# Substitutions in a nanobody against a helix-turn-helix DNA binding domain protein

The target, a helix-turn-helix DNA binding domain protein: MSTPAQYRKKPVVVEALQWTGDNAEDLAEWATMPCHGAIPGSELICFMSMDDDEIFDTVESMRYDEFRAVGATAALWVNANQSWLPIKDGEWVVKDRLGFYPVEDGVFAETYEPVP

The starting binder, a nanobody (VHH): QVQLQESGGGLVQAGGSLRLSCAASGRTDSIYKMGWFRQAPGKEREFVAAISWRSGRTKYVDSVKGRFTISRDNSKNTVYLEMNSLKPEDTAVYYCGAIDNSMIRGFPPEAVNYWGQGTQVTVSS

Backbone model:
Amino acid sequence: MSTPAQYRKKPVVVEALQWTGDNAEDLAEWATMPCHGAIPGSELICFMSMDDDEIFDTVESMRYDEFRAVGATAALWVNANQSWLPIKDGEWVVKDRLGFYPVEDGVFAETYEPVP
Amino acid sequence: QVQLQESGGGLVQAGGSLRLSCAASGRTDSIYKMGWFRQAPGKEREFVAAISWRSGRTKYVDSVKGRFTISRDNSKNTVYLEMNSLKPEDTAVYYCGAIDNSMIRGFPPEAVNYWGQGTQVTVSS
């Protein structure tokens, strides 16, 4: 018979940057992944503003409409999902060992603290 | 899984026109961008023009703006390069390329997944 036991999560330090609506260049430069396979010397972008002129190349037109409908102002590639996800102004982009993921501002404030 | 077939190259006098075609076959639903590079003898391959497969947005190198037009016909899975007011410095082998990855910004040659065989364009003085 298996029964639940208590565990405490180990602390980890991560990098994070808040999407403000105005800092797309900083996020796009920072939020990159090493190229996979046969594209040496290139980095894969993981962040793009919904106002970027390449946004339709990045997200498909049907997904673009879905993103706009939920109020997205940017798109983030989440490697664990193997897809672009919508994000809004004020959300945090957090980097861990698997890639980038979004965290809502209120949740971020409750669960993360600065490292001195 | 994508094959690219170029056509339309040839010899033309300065000031003349040519139209290059690049037909895509295979898994064409995976294509995000297509475009053209060119390589003159003794030079590196240079970007010429690109078109977004889905949106139709275009980009050009400055030296061809106003003279070259890239377009697509999705019903034929074909991209065209209309080249007008040709100059001797446009002489090169023109290569069609396709990118099948949505995480690539621009049209860098190192990110091109599929290349055509090249078609020679020669512009005589």

The target site includes acidic residues (D52, D53, E54, D57, E60), nonpolar and aromatic ones (M33, C35, I39, L44, I45, F56, W77, W84) and the small polar S42 and T58. The starting nanobody has no reliable placement on the target.

All structures and outcomes here are computed predictions, and none has been tested experimentally. Residues are numbered sequentially along each chain, not by an antibody scheme. CDR1, CDR2 and CDR3 are the binder's variable loops, and each trial is compared with the parent sequence, the best design so far.

## Trial 1: M103->V

The binder's M103, in CDR3, has no established target partner. What happens when the shorter, branched valine replaces it?

Predicted binding is weaker, so M103 stays. Neither version settles into a reliable position, which leaves no contacts to explain the difference.

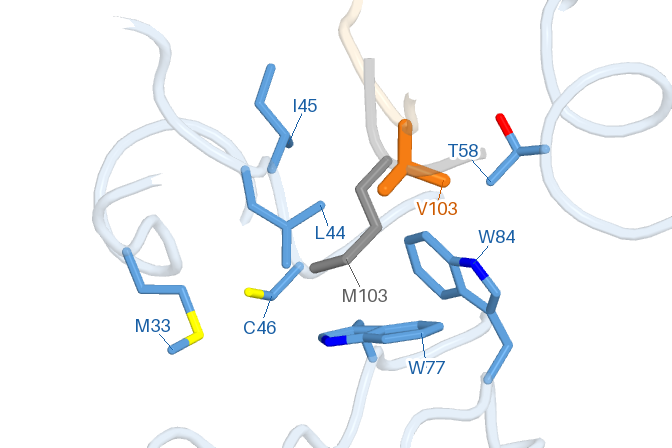
M103->V, with the old side chain in gray, the new one in orange and target residues including M33, L44 and W77 in blue. In every panel, a dashed line is a polar contact in that particular model; a bond that most other predictions lack is treated as absent in the text.

## Trial 2: M103->I

Isoleucine is also branched, but closer to methionine in size. How does it fare in place of the binder's M103?

This variant is a poorer predicted binder and is dropped. Its placement is uncertain, though both results at 103 would fit a preference for a flexible, unbranched chain.

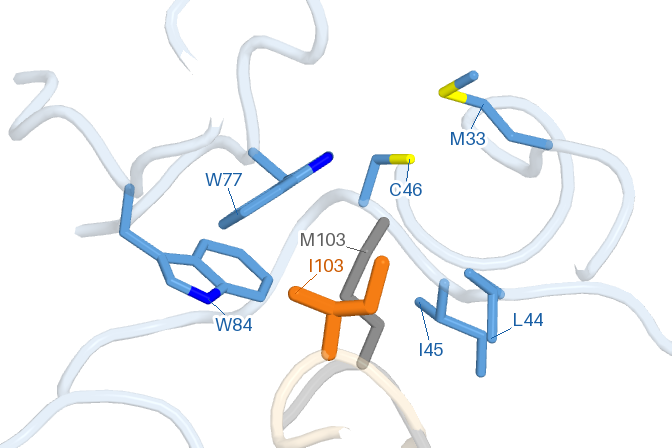
M103->I, shown with target M33, L44, I45 and W77.

## Trial 3: I104->H and R105->V

The binder's I104 and R105, also in CDR3, have no defined contacts. What follows from making the first a more polar histidine and the second an uncharged valine?

The pair is predicted to impair binding and is not kept. No dependable interface emerges, and the two effects cannot be separated.

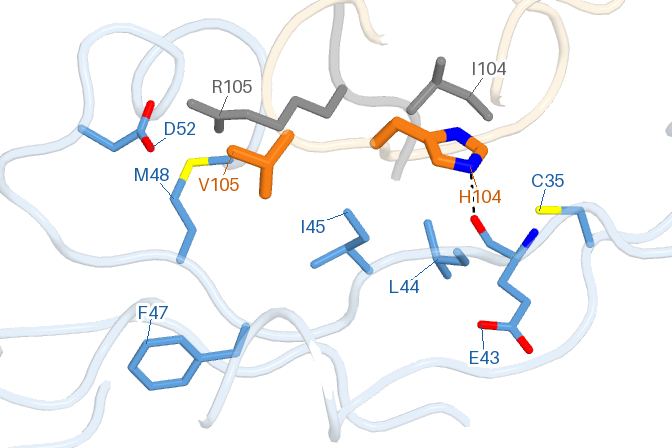
I104->H and R105->V, shown with target L44, I45, M48 and D52.

## Trial 4: S102->F

The binder's S102 is a small polar CDR3 residue with no known partner at this stage. What does a bulky phenylalanine do here?

The variant is expected to be a weaker binder, and serine remains. Added bulk or the lost hydroxyl could be responsible, but the complex is too uncertain to tell.

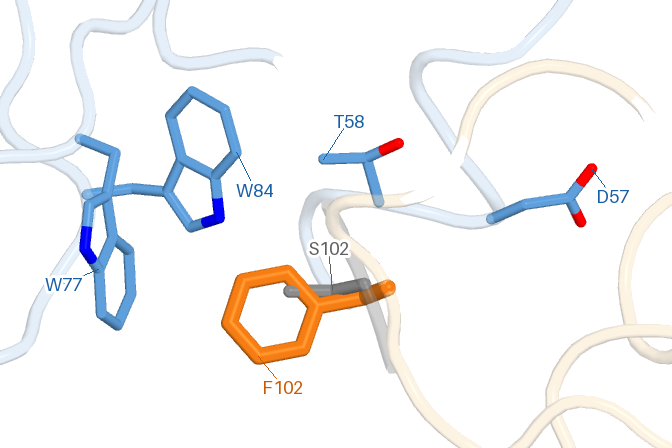
S102->F, shown with target D57, T58, W77 and W84.

## Trial 5: M103->Y and E110->H

Neither M103 nor E110 of the binder's CDR3 has assignable contacts. How does the design respond to an aromatic tyrosine at 103 together with histidine in place of the acid at 110?

Predicted binding is weaker, so both are discarded. The placement stays unresolved, and either substitution could account for the loss.

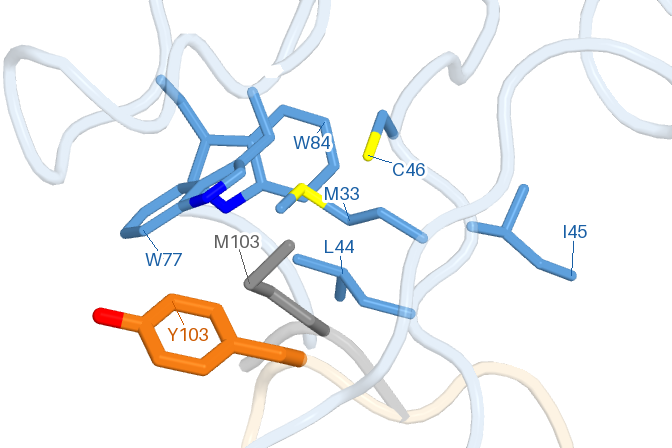
M103->Y, shown with target M33, L44, W77 and W84.

## Trial 6: R105->Q

Glutamine is polar but lacks the charge of the binder's R105, whose partners are undefined. What is the effect of this exchange?

It is predicted to impair binding, and R105 stays. Losing a positive charge could matter against an acidic target, although there are no trustworthy contacts to confirm this.

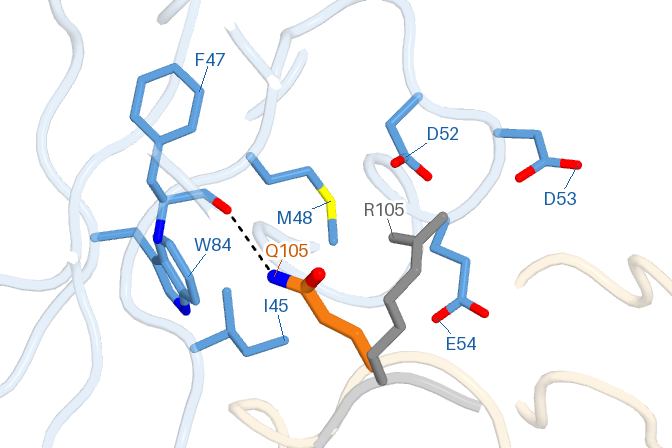
R105->Q, shown with target M48, D52, D53 and E54.

## Trial 7: S55->A and I104->L

The binder's S55 in CDR2 loses its hydroxyl, and I104 in CDR3 becomes its isomer leucine. Neither has a settled contact beforehand. How do these modest changes play out?

Together they give a poorer predicted binder, and neither is carried forward. With no reliable complex and two changes at once, the cause remains open.

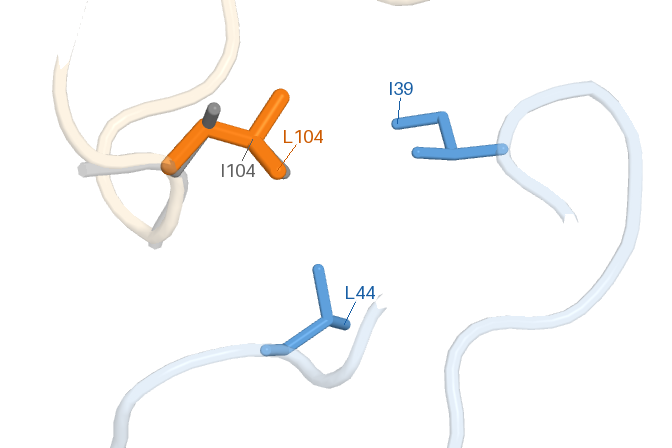
I104->L, shown with target I39 and L44.

## Trial 8: R105->K

Lysine keeps the positive charge of the binder's R105, still without a defined partner, but ends in a smaller group. How does it compare?

The variant is expected to be a weaker binder and is set aside. Its contacts are unresolved, but since both glutamine and lysine fall short, arginine's reach or its flat, hydrogen-bonding guanidinium group may matter beyond charge alone.

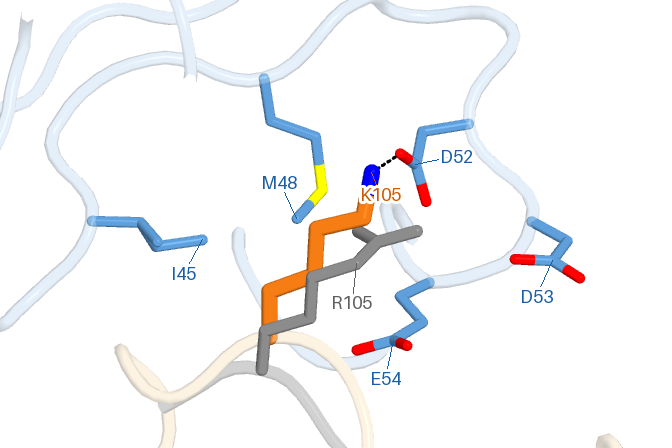
R105->K, shown with target D52, D53 and E54.

## Trial 9: A111->L

The binder's A111, late in CDR3, has only a methyl side chain and no established contact. What comes of enlarging it to leucine?

Predicted binding is stronger, and A111->L enters the parent sequence. The nanobody now takes a defined position, with L111 resting against target C35 and S42. Leucine probably reaches a surface that alanine cannot, helping to anchor the loop.

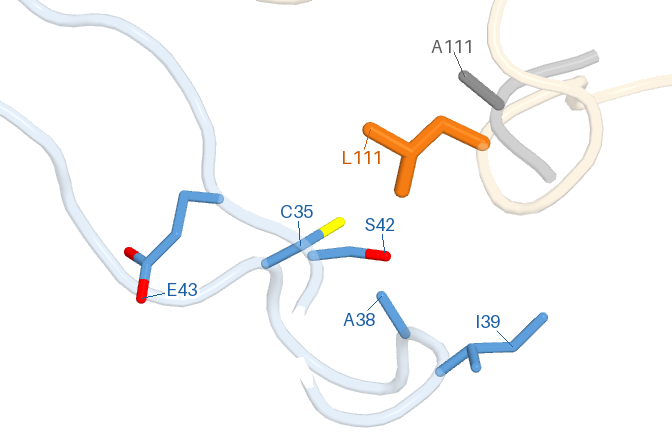
A111->L, shown with target C35, A38, I39 and S42.

## Trial 10: Y32->W and R54->F

The binder's Y32 in CDR1 lies against target D57, while its R54 in CDR2 touches target E60 and forms a salt bridge with it. What happens with tryptophan at 32 and phenylalanine at 54?

The result is a better predicted binder, and both substitutions are carried forward. W32 touches target T58 as well as D57, and F54 lies against target E60 without the salt bridge. The binder's K33 also gains a salt bridge to target D57. Broader coverage of the target helix and this new charge pair may outweigh the lost one, but neither substitution can be credited alone.

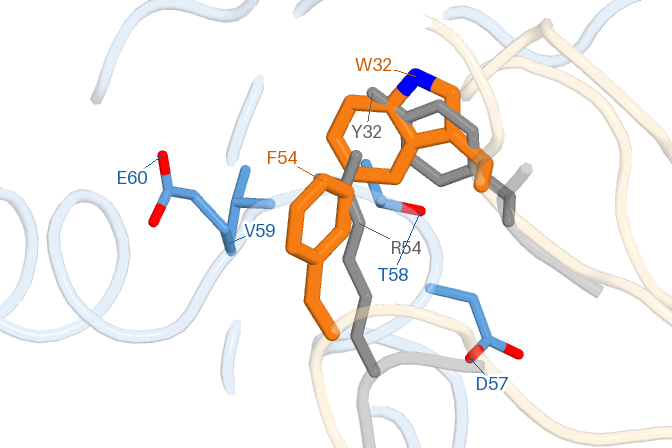
Y32->W and R54->F, shown with target D57, T58, V59 and E60.

## Trial 11: S102->N

In the parent sequence, the binder's S102 touches target T58 and hydrogen bonds to target W84. How does asparagine, a little longer and still polar, perform?

Predicted binding is much stronger, and N102 joins the parent sequence. It still touches target T58, bonds to target W84 through its own backbone, and adds a hydrogen bond to the backbone of T58. The amide probably reaches a partner that serine cannot, which would also fit the poor result with the nonpolar phenylalanine. The gain comes even though the binder's R105 loses its packing against target E54.

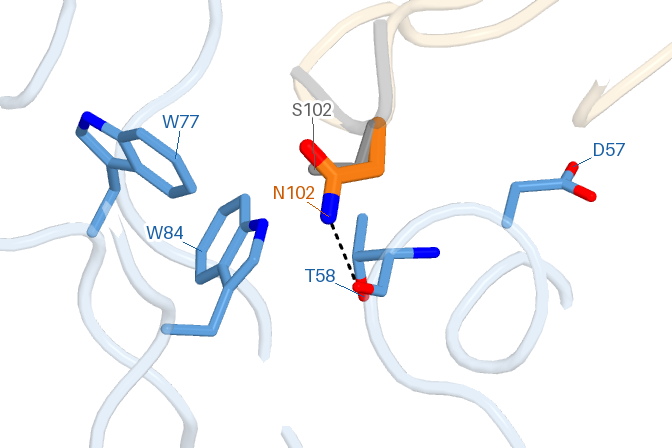
S102->N, shown with target D57, T58, W77 and W84.

## Trial 12: W32->Q

The binder's W32 now spreads across target D57, T58 and E60. What does a flexible, polar glutamine do among these polar residues?

The variant is a far poorer predicted binder, so W32 stays. Q32 only grazes target D57 and E60. The binder's K33 loses its salt bridge to target D57, and its S55 loses contact with target F56. Its R105 gains a salt bridge to target D53 and packing against E54, which does not compensate. The broad ring seems to support neighboring contacts as well as its own.

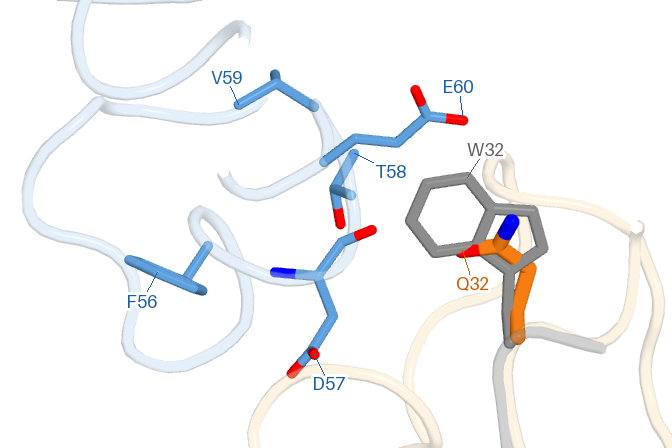
W32->Q, shown with target F56, D57, T58 and E60.

## Trial 13: E110->V

The binder's charged E110 sits against the nonpolar target I39. What is the effect of a nonpolar valine here?

Predicted binding is essentially unchanged, and the parent sequence keeps E110. V110 touches target S42 instead of I39. One modest contact appears to replace another, suggesting that the charge at 110 matters little.

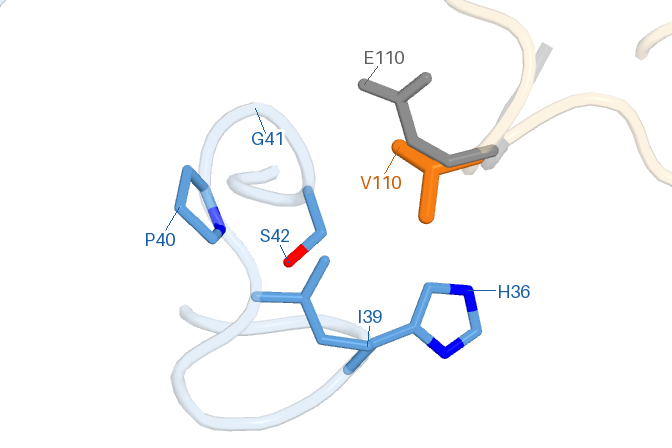
E110->V, shown with target H36, I39 and S42.

## Trial 14: R57->D

The binder's R57, in CDR2, lies against target D53 and forms a salt bridge with it. What follows when aspartate reverses the charge?

The substitution is predicted to impair binding severely and is rejected. The new aspartate hardly reaches target D53, and the salt bridge is gone. A short, negative side chain probably both forfeits the attraction and is repelled by this acidic loop.

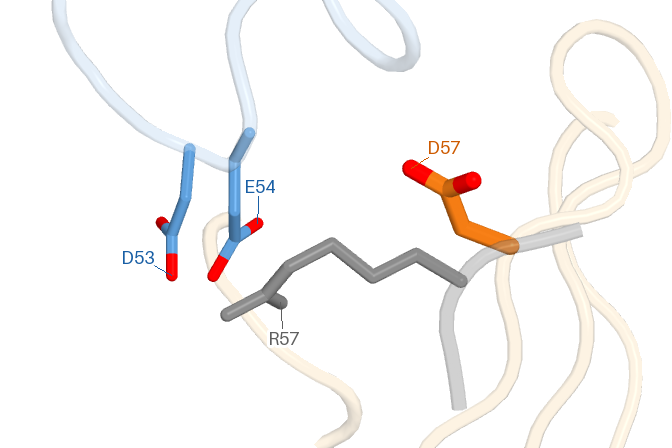
R57->D in the binder, shown with target D53 and E54.

## Trial 15: L111->P

The binder's L111 contacts target C35 and S42. How does proline, also nonpolar but closed into a ring, behave in its place?

The variant is expected to be a much weaker binder, and L111 is retained. The nanobody no longer has a reliable placement, as was true with alanine here. Both residues may be too short to reach the target, and proline may also distort CDR3 by restricting its backbone.

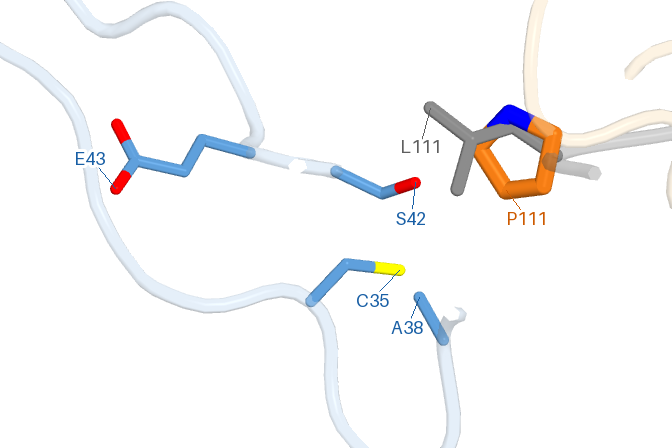
L111->P, with the variant laid onto the parent's pose, shown with target C35, A38, S42 and E43.

## Trial 16: N102->S and E110->M

The binder's N102 touches target T58 and hydrogen bonds to its backbone and to target W84, while the binder's E110 touches target I39. What results from restoring serine at 102 and placing methionine at 110?

Predicted binding is far weaker, and neither substitution is kept. S102 still touches target T58 and bonds to W84, but the bond to the T58 backbone disappears. M110 keeps the contact with target I39. Elsewhere, the binder's L111 loses target C35, and its R105 regains packing on target E54. Serine is the likelier cause, since trial 11 isolates the opposite change, though methionine may contribute.

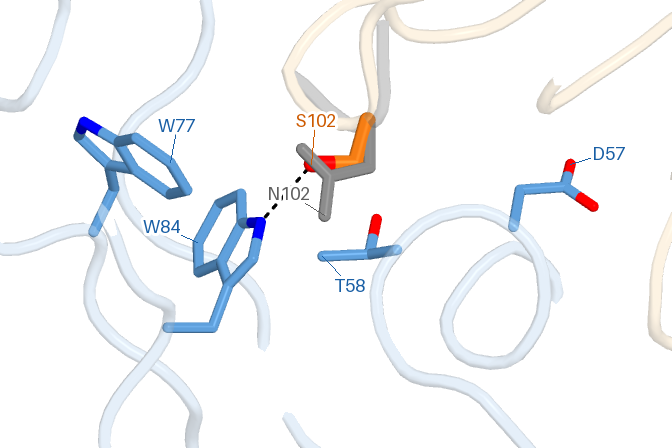
N102->S, shown with target D57, T58, W77 and W84.

## The design with Y32->W, R54->F, S102->N and A111->L

The best design overall comes from trial 11. It is a far better predicted binder than the starting nanobody, and its interface is modelled with confidence.

Its sequence: QVQLQESGGGLVQAGGSLRLSCAASGRTDSIWKMGWFRQAPGKEREFVAAISWFSGRTKYVDSVKGRFTISRDNSKNTVYLEMNSLKPEDTAVYYCGAIDNNMIRGFPPELVNYWGQGTQVTVSS

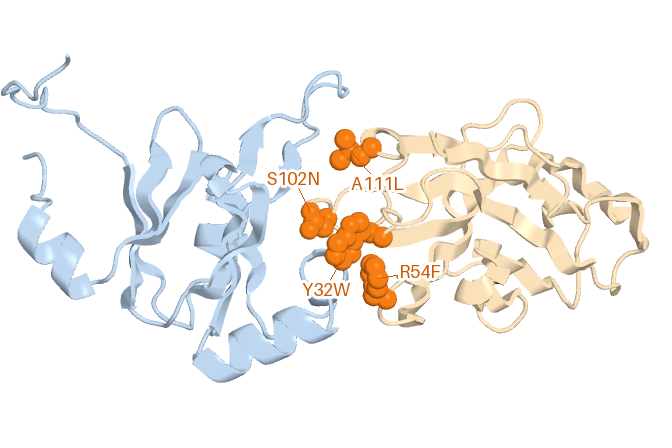
The whole final complex, with the target in pale blue, the binder in pale orange and the side chains that differ from the start as orange spheres.

## What this target wants from a binder

The predictions favor positive side chains facing the target's acidic stretch. The binder's K33 pairs with target E54 and D57, its R57 with target D53, and its R105 with target D52 and E54. At 105, arginine is preferred even to lysine.

Around the target helix, they favor a broad aromatic ring at binder position 32 and an asparagine at 102 that bonds to the backbone of target T58. The binder's S52 and S55 add contacts with target D57 and F56, respectively. Its F54 is never tested alone, so its value is uncertain.

On the nonpolar surface, they favor leucine at binder position 111, against target C35 and S42, and methionine at 103, against target M33, L44 and W77. M103 also bonds backbone to backbone with target I45, while the binder's I104 rests on target L44. Position 110 appears more forgiving, accepting glutamate or valine.

The predictions argue against a negative charge at binder position 57, glutamine at 32, serine or phenylalanine at 102, valine or isoleucine at 103, and alanine or proline at 111.